Engineer: The target is a DUF4351 domain-containing protein from Fimbriiglobus ruber, possibly just one domain of it: MEMTESQVVNEWISRGEARGRLVGRRQSLLRLLTKRFSGAVPDEVVRFINEQESPEVLDHWFDAAVEVYTFPQFLAVLKM

The starting binder is a nanobody, with both chains numbered sequentially: QVQLQESGGGLVQAGGSLRLSCAVSGSISSINFLDWYRQAPGKQRELVASLIFNRYTNYADSVKGRFTITRDNAKNTVYLQMNSLKPEDTAVYYCHAIRLSRGGGMGVSEYWGQGTQVTVSS

Computed backbone of the complex, before any changes:
């Protein structure tokens, strides 16, 4: 037997919550980069961050964005 | 929610000093960026000073060496010490705060004070 209607709805809600947590992490990281490193983040870097699906990697990048002194040092963490 | 209230503005002679205060409701420790902006009549609002994670400071070139941003976590207050004031510093000064979240929900929350007038006479 396939998933029940309640199970399908709960799965959709869970997926939406997980996506929201990724969007929030991406937004926070991008705002931090803009604030620390003088304005617009290059579109390539924005795309690279928005393609990351691991909350743990995004958290690691956020911590790096707090700790590094220059934008090139941050890019080295992203292996760009 | 975070609310910001500025105080300490007023009229001062050129060469004088003022200290602005911004009271932060709730815990200031949850705030990642604390800034002062100013807006002179007929001009766009401009960033004056930033305190990022209580670690990094940035200042507008026009105020470097004269203005200092600090925070007192125990008093939930941000300060702007303004020395060697010039008539060009005349503006409404706004306290500004950003909370960054890495949990669920919105990643960025932004808060503004209502402003305090600083007038520097020659």
């Amino acid at each position: 037997m396939e998933m029940t209607e309640s199970q399908v709805v709960n799965e959709w809600i869970s997926r939406g919550e997980a996506r929201g947590r990724l969007v929030g992490r991406r937004q926070s990281l991008l705002r931090l980069l803009t604030k620390r490193f003088s304005g617009a983040v290059p579109d390539e870097v924005v795309r690279f961050i928005n393609e990351q699906e691991s909350p743990e990697v995004l958290d690691h990048w956020f911590d790096a964005a707090v700790e590094v002194y220059t934008f090139p040092q941050f890019l080295a963490v992203l292996k760009m | 929610q975070v609310q910001l209230q500025e105080s300490g503005g007023g009229l001062v002679q050129a060469g004088g000093s003022l200290r602005l205060s911004c009271a932060v409701s709730g815990s200031i420790s949850s705030i990642n960026f604390l800034d002062w902006y100013r807006q002179a009549p007929g001009k766009q609002r401009e960033l004056v000073a930033s305190l990022i994670f209580n670690r990094y400071t940035n200042y507008a070139d026009s105020v470097k060496g004269r203005f200092t941003i600090t925070r007192d976590n125990a008093k939930n207050t941000v300060y702007l010490q303004m020395n060697s004031l010039k008539p060009e510093d005349t503006a409404v000064y706004y306290c500004h705060a950003i909370r960054l979240s890495r949990g669920g929900g919105m990643g960025v929350s932004e808060y503004w004070g209502q402003g305090t007038q600083v007038t520097v006479s020659s």

Where does it sit?

Analyst: On a mostly helical surface, where the target's Leu32, Phe62 and Val66 lie among charged residues such as Arg31, Lys35, Arg36, Asp63 and Glu67. Every structure and outcome here is computed, and nothing is measured. Each variant is compared with the parent, the best design so far.

Engineer: Take Y56R, R102Q and G103F together. The binder's Tyr56, in CDR2, packs on target Arg36 and hydrogen-bonds to the Val66 backbone. In CDR3, Arg102 engages target Arg25, Phe62 and Asp63, while Gly103 grazes Arg21. Is binding unchanged?

Analyst: No, predicted binding goes down. The pose shifts, with Arg56 reaching target Glu67 and Tyr69, and neither Gln102 nor Phe103 making steady contact. Losing the salt bridge to Asp63 may matter, but the edits cannot be separated.

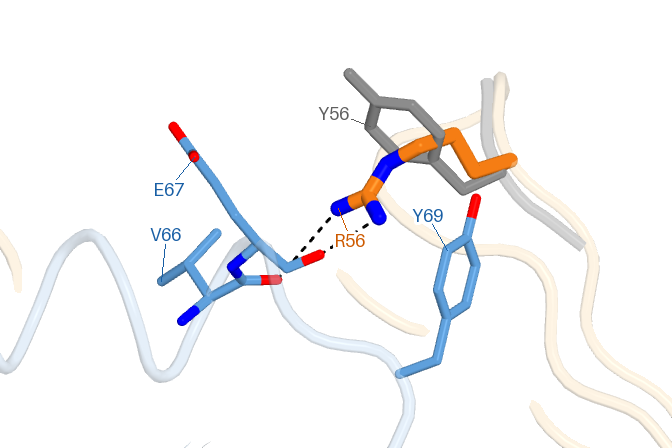
Y56R near target Val66, Glu67 and Tyr69, with the old binder overlaid on the new pose, the old side chain gray, the new orange and target residues blue. Dashes in these pictures mark polar contacts in a single prediction; the text counts only contacts that most of the models share.

Engineer: The binder's Asn58, in CDR2, only brushes target Lys35. What does N58K do to complex formation?

Analyst: It is predicted to be strongly disfavoured. No reliable pose emerges, so there are no contacts to explain why.

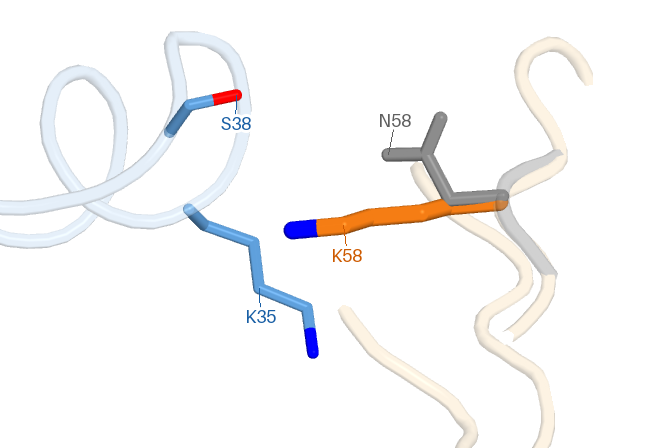
N58K overlaid on the parent's pose, near target Lys35 and Ser38.

Engineer: Now combine N58K with I98E and S101A in CDR3. Ile98 grazes target Arg31, and Ser101 bonds to target Ser28 through its backbone. Is the complex more or less stable?

Analyst: More stable, as modelled, and this becomes the parent. Lys58 hydrogen-bonds to the target's Ser38 and Lys35 backbone and packs on Arg36. Glu98 forms a salt bridge with Arg31, and Ala101 keeps the backbone bond. An acid plausibly suits this basic patch. N58K alone does not deliver the gain, and neither other edit is isolated.

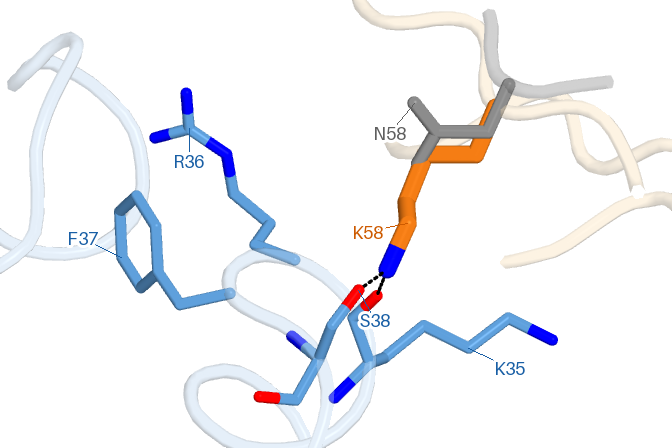
N58K beside target Lys35, Arg36, Phe37 and Ser38.

Engineer: Next are E98M, R99D and R102G, all in CDR3. Glu98 pairs with target Arg31, Arg99 has no steady partner, and Arg102 contacts target Phe62 and Asp63. Do they improve, impair or maintain binding?

Analyst: They likely impair it severely, with no dependable pose predicted. Removing the charges that pair with Arg31 and Asp63 is a possible cause, though no single edit can be blamed.

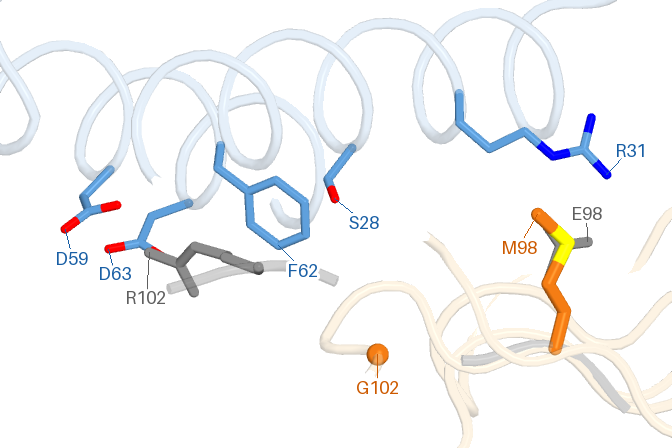
R102G and E98M overlaid on the parent's pose, near target Ser28, Arg31, Asp59, Phe62 and Asp63.

Engineer: The binder's Asp35, in CDR1, forms a salt bridge with the target's Lys35. Is D35Q a gain or a loss?

Analyst: A predicted loss. Gln35 still hydrogen-bonds to the lysine, and binder Glu98 now pairs with it, but binder Ser50 loses its bond there. A neutral amide seems a poor substitute for the acid.

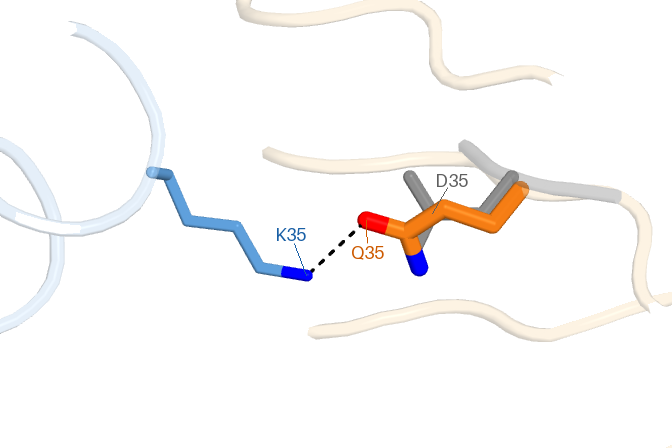
D35Q beside target Lys35.

Engineer: Leu100, in CDR3, packs on target Ser28, Arg31, Leu32 and Phe62. Does L100V leave binding unchanged?

Analyst: No, computed binding goes up, making this the parent. Val100 retains only Ser28 and Phe62. Binder Arg102 gains packing on target Asp63, while Lys58 loses it on Arg36. A smaller side chain may let the loop settle, but the contacts do not clearly explain the gain.

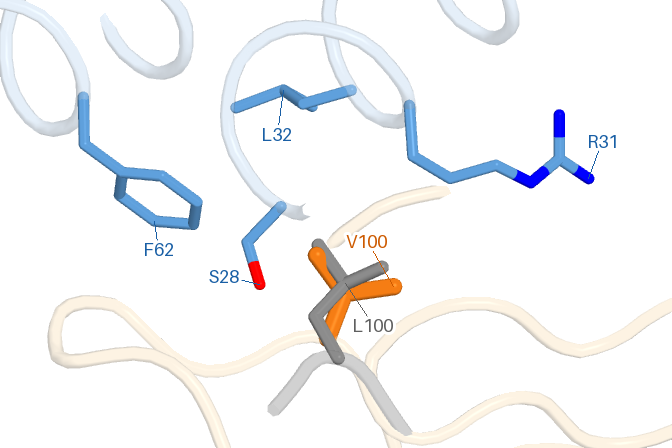
L100V among target Ser28, Arg31, Leu32 and Phe62.

Engineer: Ser50, in CDR2, hydrogen-bonds to target Lys35. How does S50P affect complex formation?

Analyst: It is predicted to be heavily disfavoured. Pro50 hardly reaches the lysine, binder Lys58 loses its bond to that residue's backbone, and Arg102 loses a salt bridge to target Asp59. Proline lacks the hydroxyl and may also distort the strand.

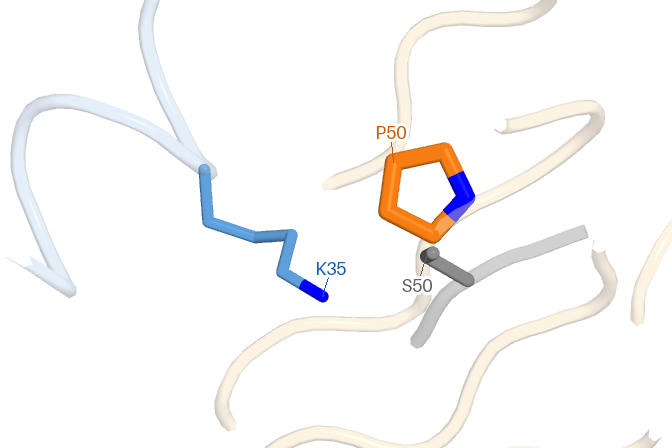
S50P beside target Lys35.

Engineer: Ile52, also in CDR2, lies against target Lys35 and Arg36. With I52T, is the complex more or less stable?

Analyst: Much less stable in the prediction, which finds no convincing pose. The long carbon stems of those target residues may need a larger, greasier partner than threonine.

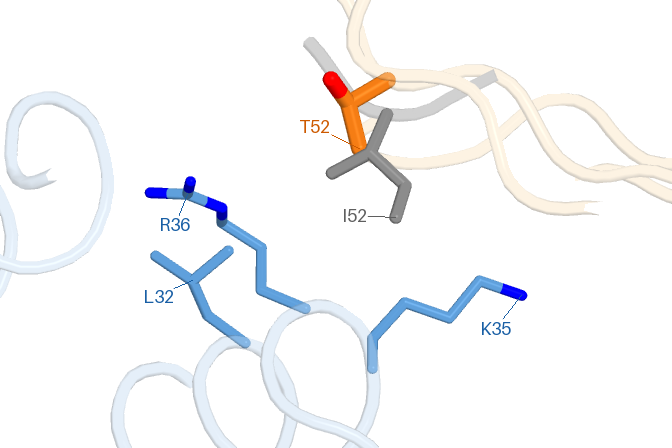
I52T overlaid on the parent's pose, near target Leu32, Lys35 and Arg36.

Engineer: Consider F33Y, R102G and M106F. Phe33, in CDR1, packs on target Arg31, Leu32 and Lys35. Arg102 contacts target Asp59, Phe62 and Asp63, and Met106, in CDR3, has no steady partner. What is your estimate?

Analyst: Binding is expected to be greatly impaired. Tyr33 keeps the ring's contacts and Phe106 finds none, but Gly102 gives up the salt bridges and packing. That makes R102G a suspect, although binder Ser50 also loses target Lys35, and the tyrosine is not cleared.

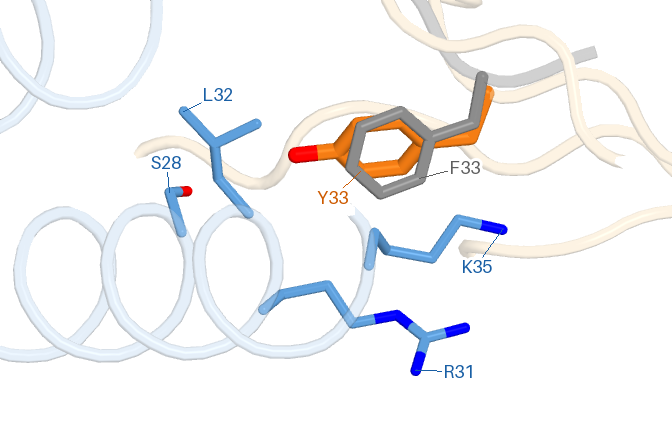
F33Y among target Ser28, Arg31, Leu32 and Lys35.

Engineer: Is F33S alone, replacing that ring against target Arg31, Leu32 and Lys35, a gain or a loss?

Analyst: A large predicted loss. Ser33 hydrogen-bonds to Lys35, but the packing disappears, as does binder Ser50's bond. New contacts from binder Tyr56 and Glu98 apparently cannot replace the hydrophobic cover.

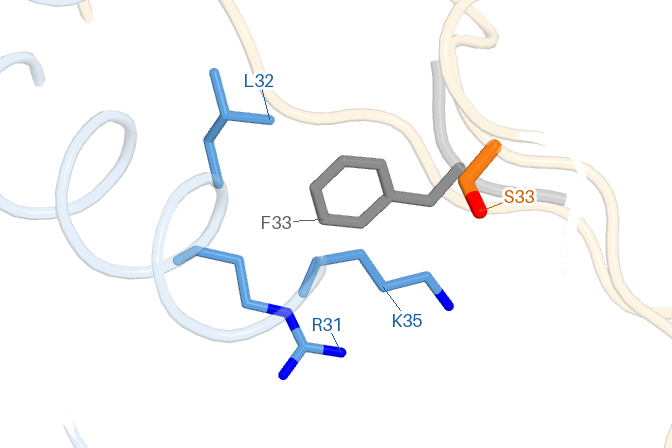
F33S near target Arg31, Leu32 and Lys35.

Engineer: Does F33M, at the same spot, leave binding unchanged?

Analyst: No, modelled binding goes down, though less than with serine. Met33 packs on target Leu32 and Lys35 but misses Arg31, and binder Ser50 again loses its bond. A flexible hydrophobic chain seems to replace the ring only partly.

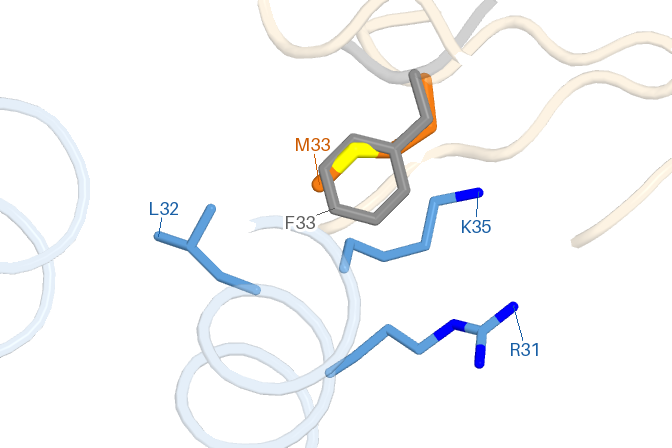
F33M near target Arg31, Leu32 and Lys35.

Engineer: The binder's Tyr56 packs on target Arg36 and Val66 and bonds to the Val66 backbone. What does Y56W do to complex formation?

Analyst: It is predicted to be favoured, and this becomes the parent. Trp56 keeps the backbone bond and Arg36, and now packs on target Val68 and Tyr69 in place of Val66. The broader ring probably covers that loop better, even though binder Arg102 loses its bridge to Asp59.

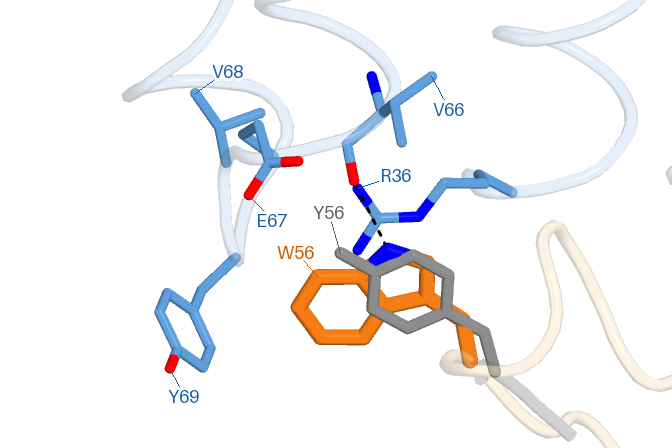
Y56W among target Arg36, Val66, Glu67, Val68 and Tyr69.

Engineer: Take F33D, F53I and E98Q. Phe33 covers target Arg31, Leu32 and Lys35. Phe53, in CDR2, covers target Leu32, Phe62 and Val66, and Glu98 pairs with Arg31. More stable or less?

Analyst: Far less stable, as computed. Asp33 forms a salt bridge with Lys35, but Ile53 retains only Val66, and Gln98 just skims Arg31 and Lys35. Stripping aromatic cover from Leu32 probably contributes, though the blame cannot be divided.

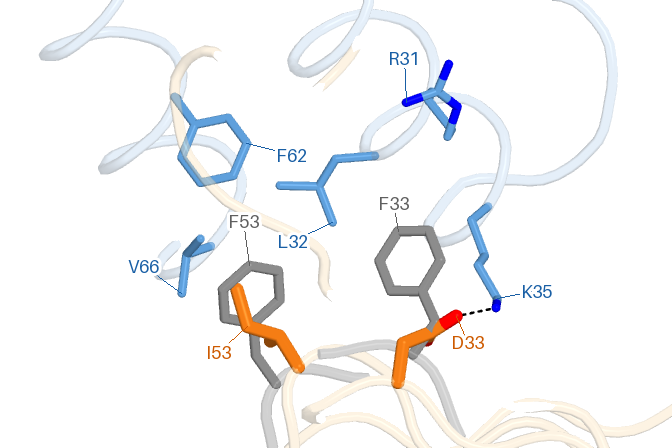
F53I and F33D near target Arg31, Leu32, Lys35, Phe62 and Val66.

Engineer: Back to the binder's Asp35 and its salt bridge with target Lys35. Does D35Y improve, impair or maintain binding?

Analyst: It is expected to impair it sharply. Tyr35 scarcely meets the lysine and binder Ser50 loses its bond, although Glu98 steps in. As with glutamine, the missing charge probably matters, and bulk may add to the cost.

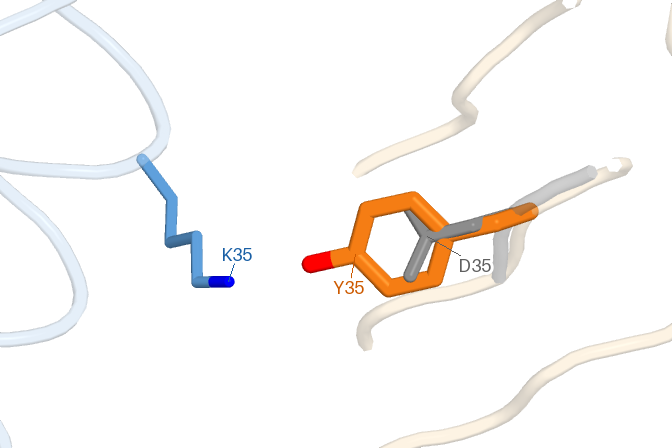
D35Y beside target Lys35.

Engineer: With Trp56 in the parent, Ser50 still bonds to target Lys35. Is S50P a gain or a loss here?

Analyst: Again a large predicted loss. Pro50 makes only glancing contact, and binder Lys58 loses its bond to the Lys35 backbone, suggesting the same disruption as before.

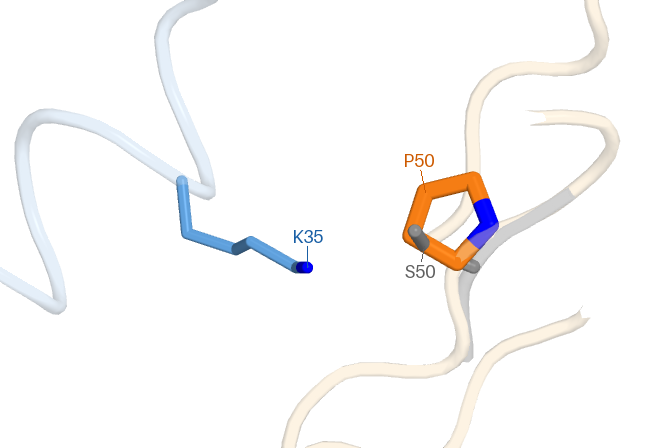
S50P near target Lys35.

Engineer: Does F33Q, replacing the ring on target Arg31, Leu32 and Lys35, leave binding unchanged?

Analyst: No, predicted binding falls steeply. Gln33 bonds to and packs on Lys35 but leaves Arg31 and Leu32. Binder Glu98 pairs with the lysine, while Asp35 and Ser50 both let go. The ring may help position that lysine for its partners.

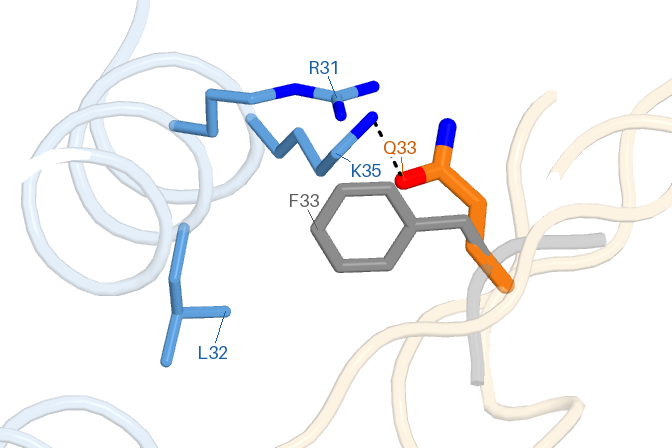
F33Q near target Arg31, Leu32 and Lys35.

Engineer: Which design is best overall?

Analyst: The one carrying Y56W, N58K, I98E, L100V and S101A. It has a confidently modelled interface and is predicted to bind far better than the start: QVQLQESGGGLVQAGGSLRLSCAVSGSISSINFLDWYRQAPGKQRELVASLIFNRWTKYADSVKGRFTITRDNAKNTVYLQMNSLKPEDTAVYYCHAERVARGGGMGVSEYWGQGTQVTVSS

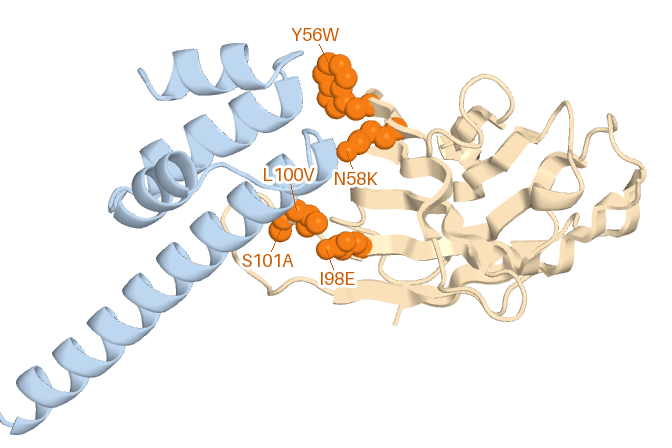
The whole final complex, with the target pale blue, the binder pale orange and side chains that differ from the start as orange spheres.

Engineer: So what does this target want from a binder?

Analyst: The predictions favor surrounding target Lys35 with the binder's acidic Asp35, the Ser50 hydroxyl, and hydrophobic Phe33 and Ile52. They favor broad tryptophan at binder position 56, against the target's loop, and compact valine at 100, against Phe62.

Binder Phe53 covers the hydrophobic patch, Glu98 and Arg102 complement target Arg31 and Asp63, and Lys58 bonds to the Lys35 backbone. The case for these rests on combined edits, and Lys58 fares badly when added alone. Arg55 pairs with target Glu67 but is never varied.

The predictions argue against small or polar replacements for binder Phe33, threonine at 52, proline at 50, and losing the acid at 35. A new hydrogen bond to target Lys35 does not appear to repay lost packing or charge.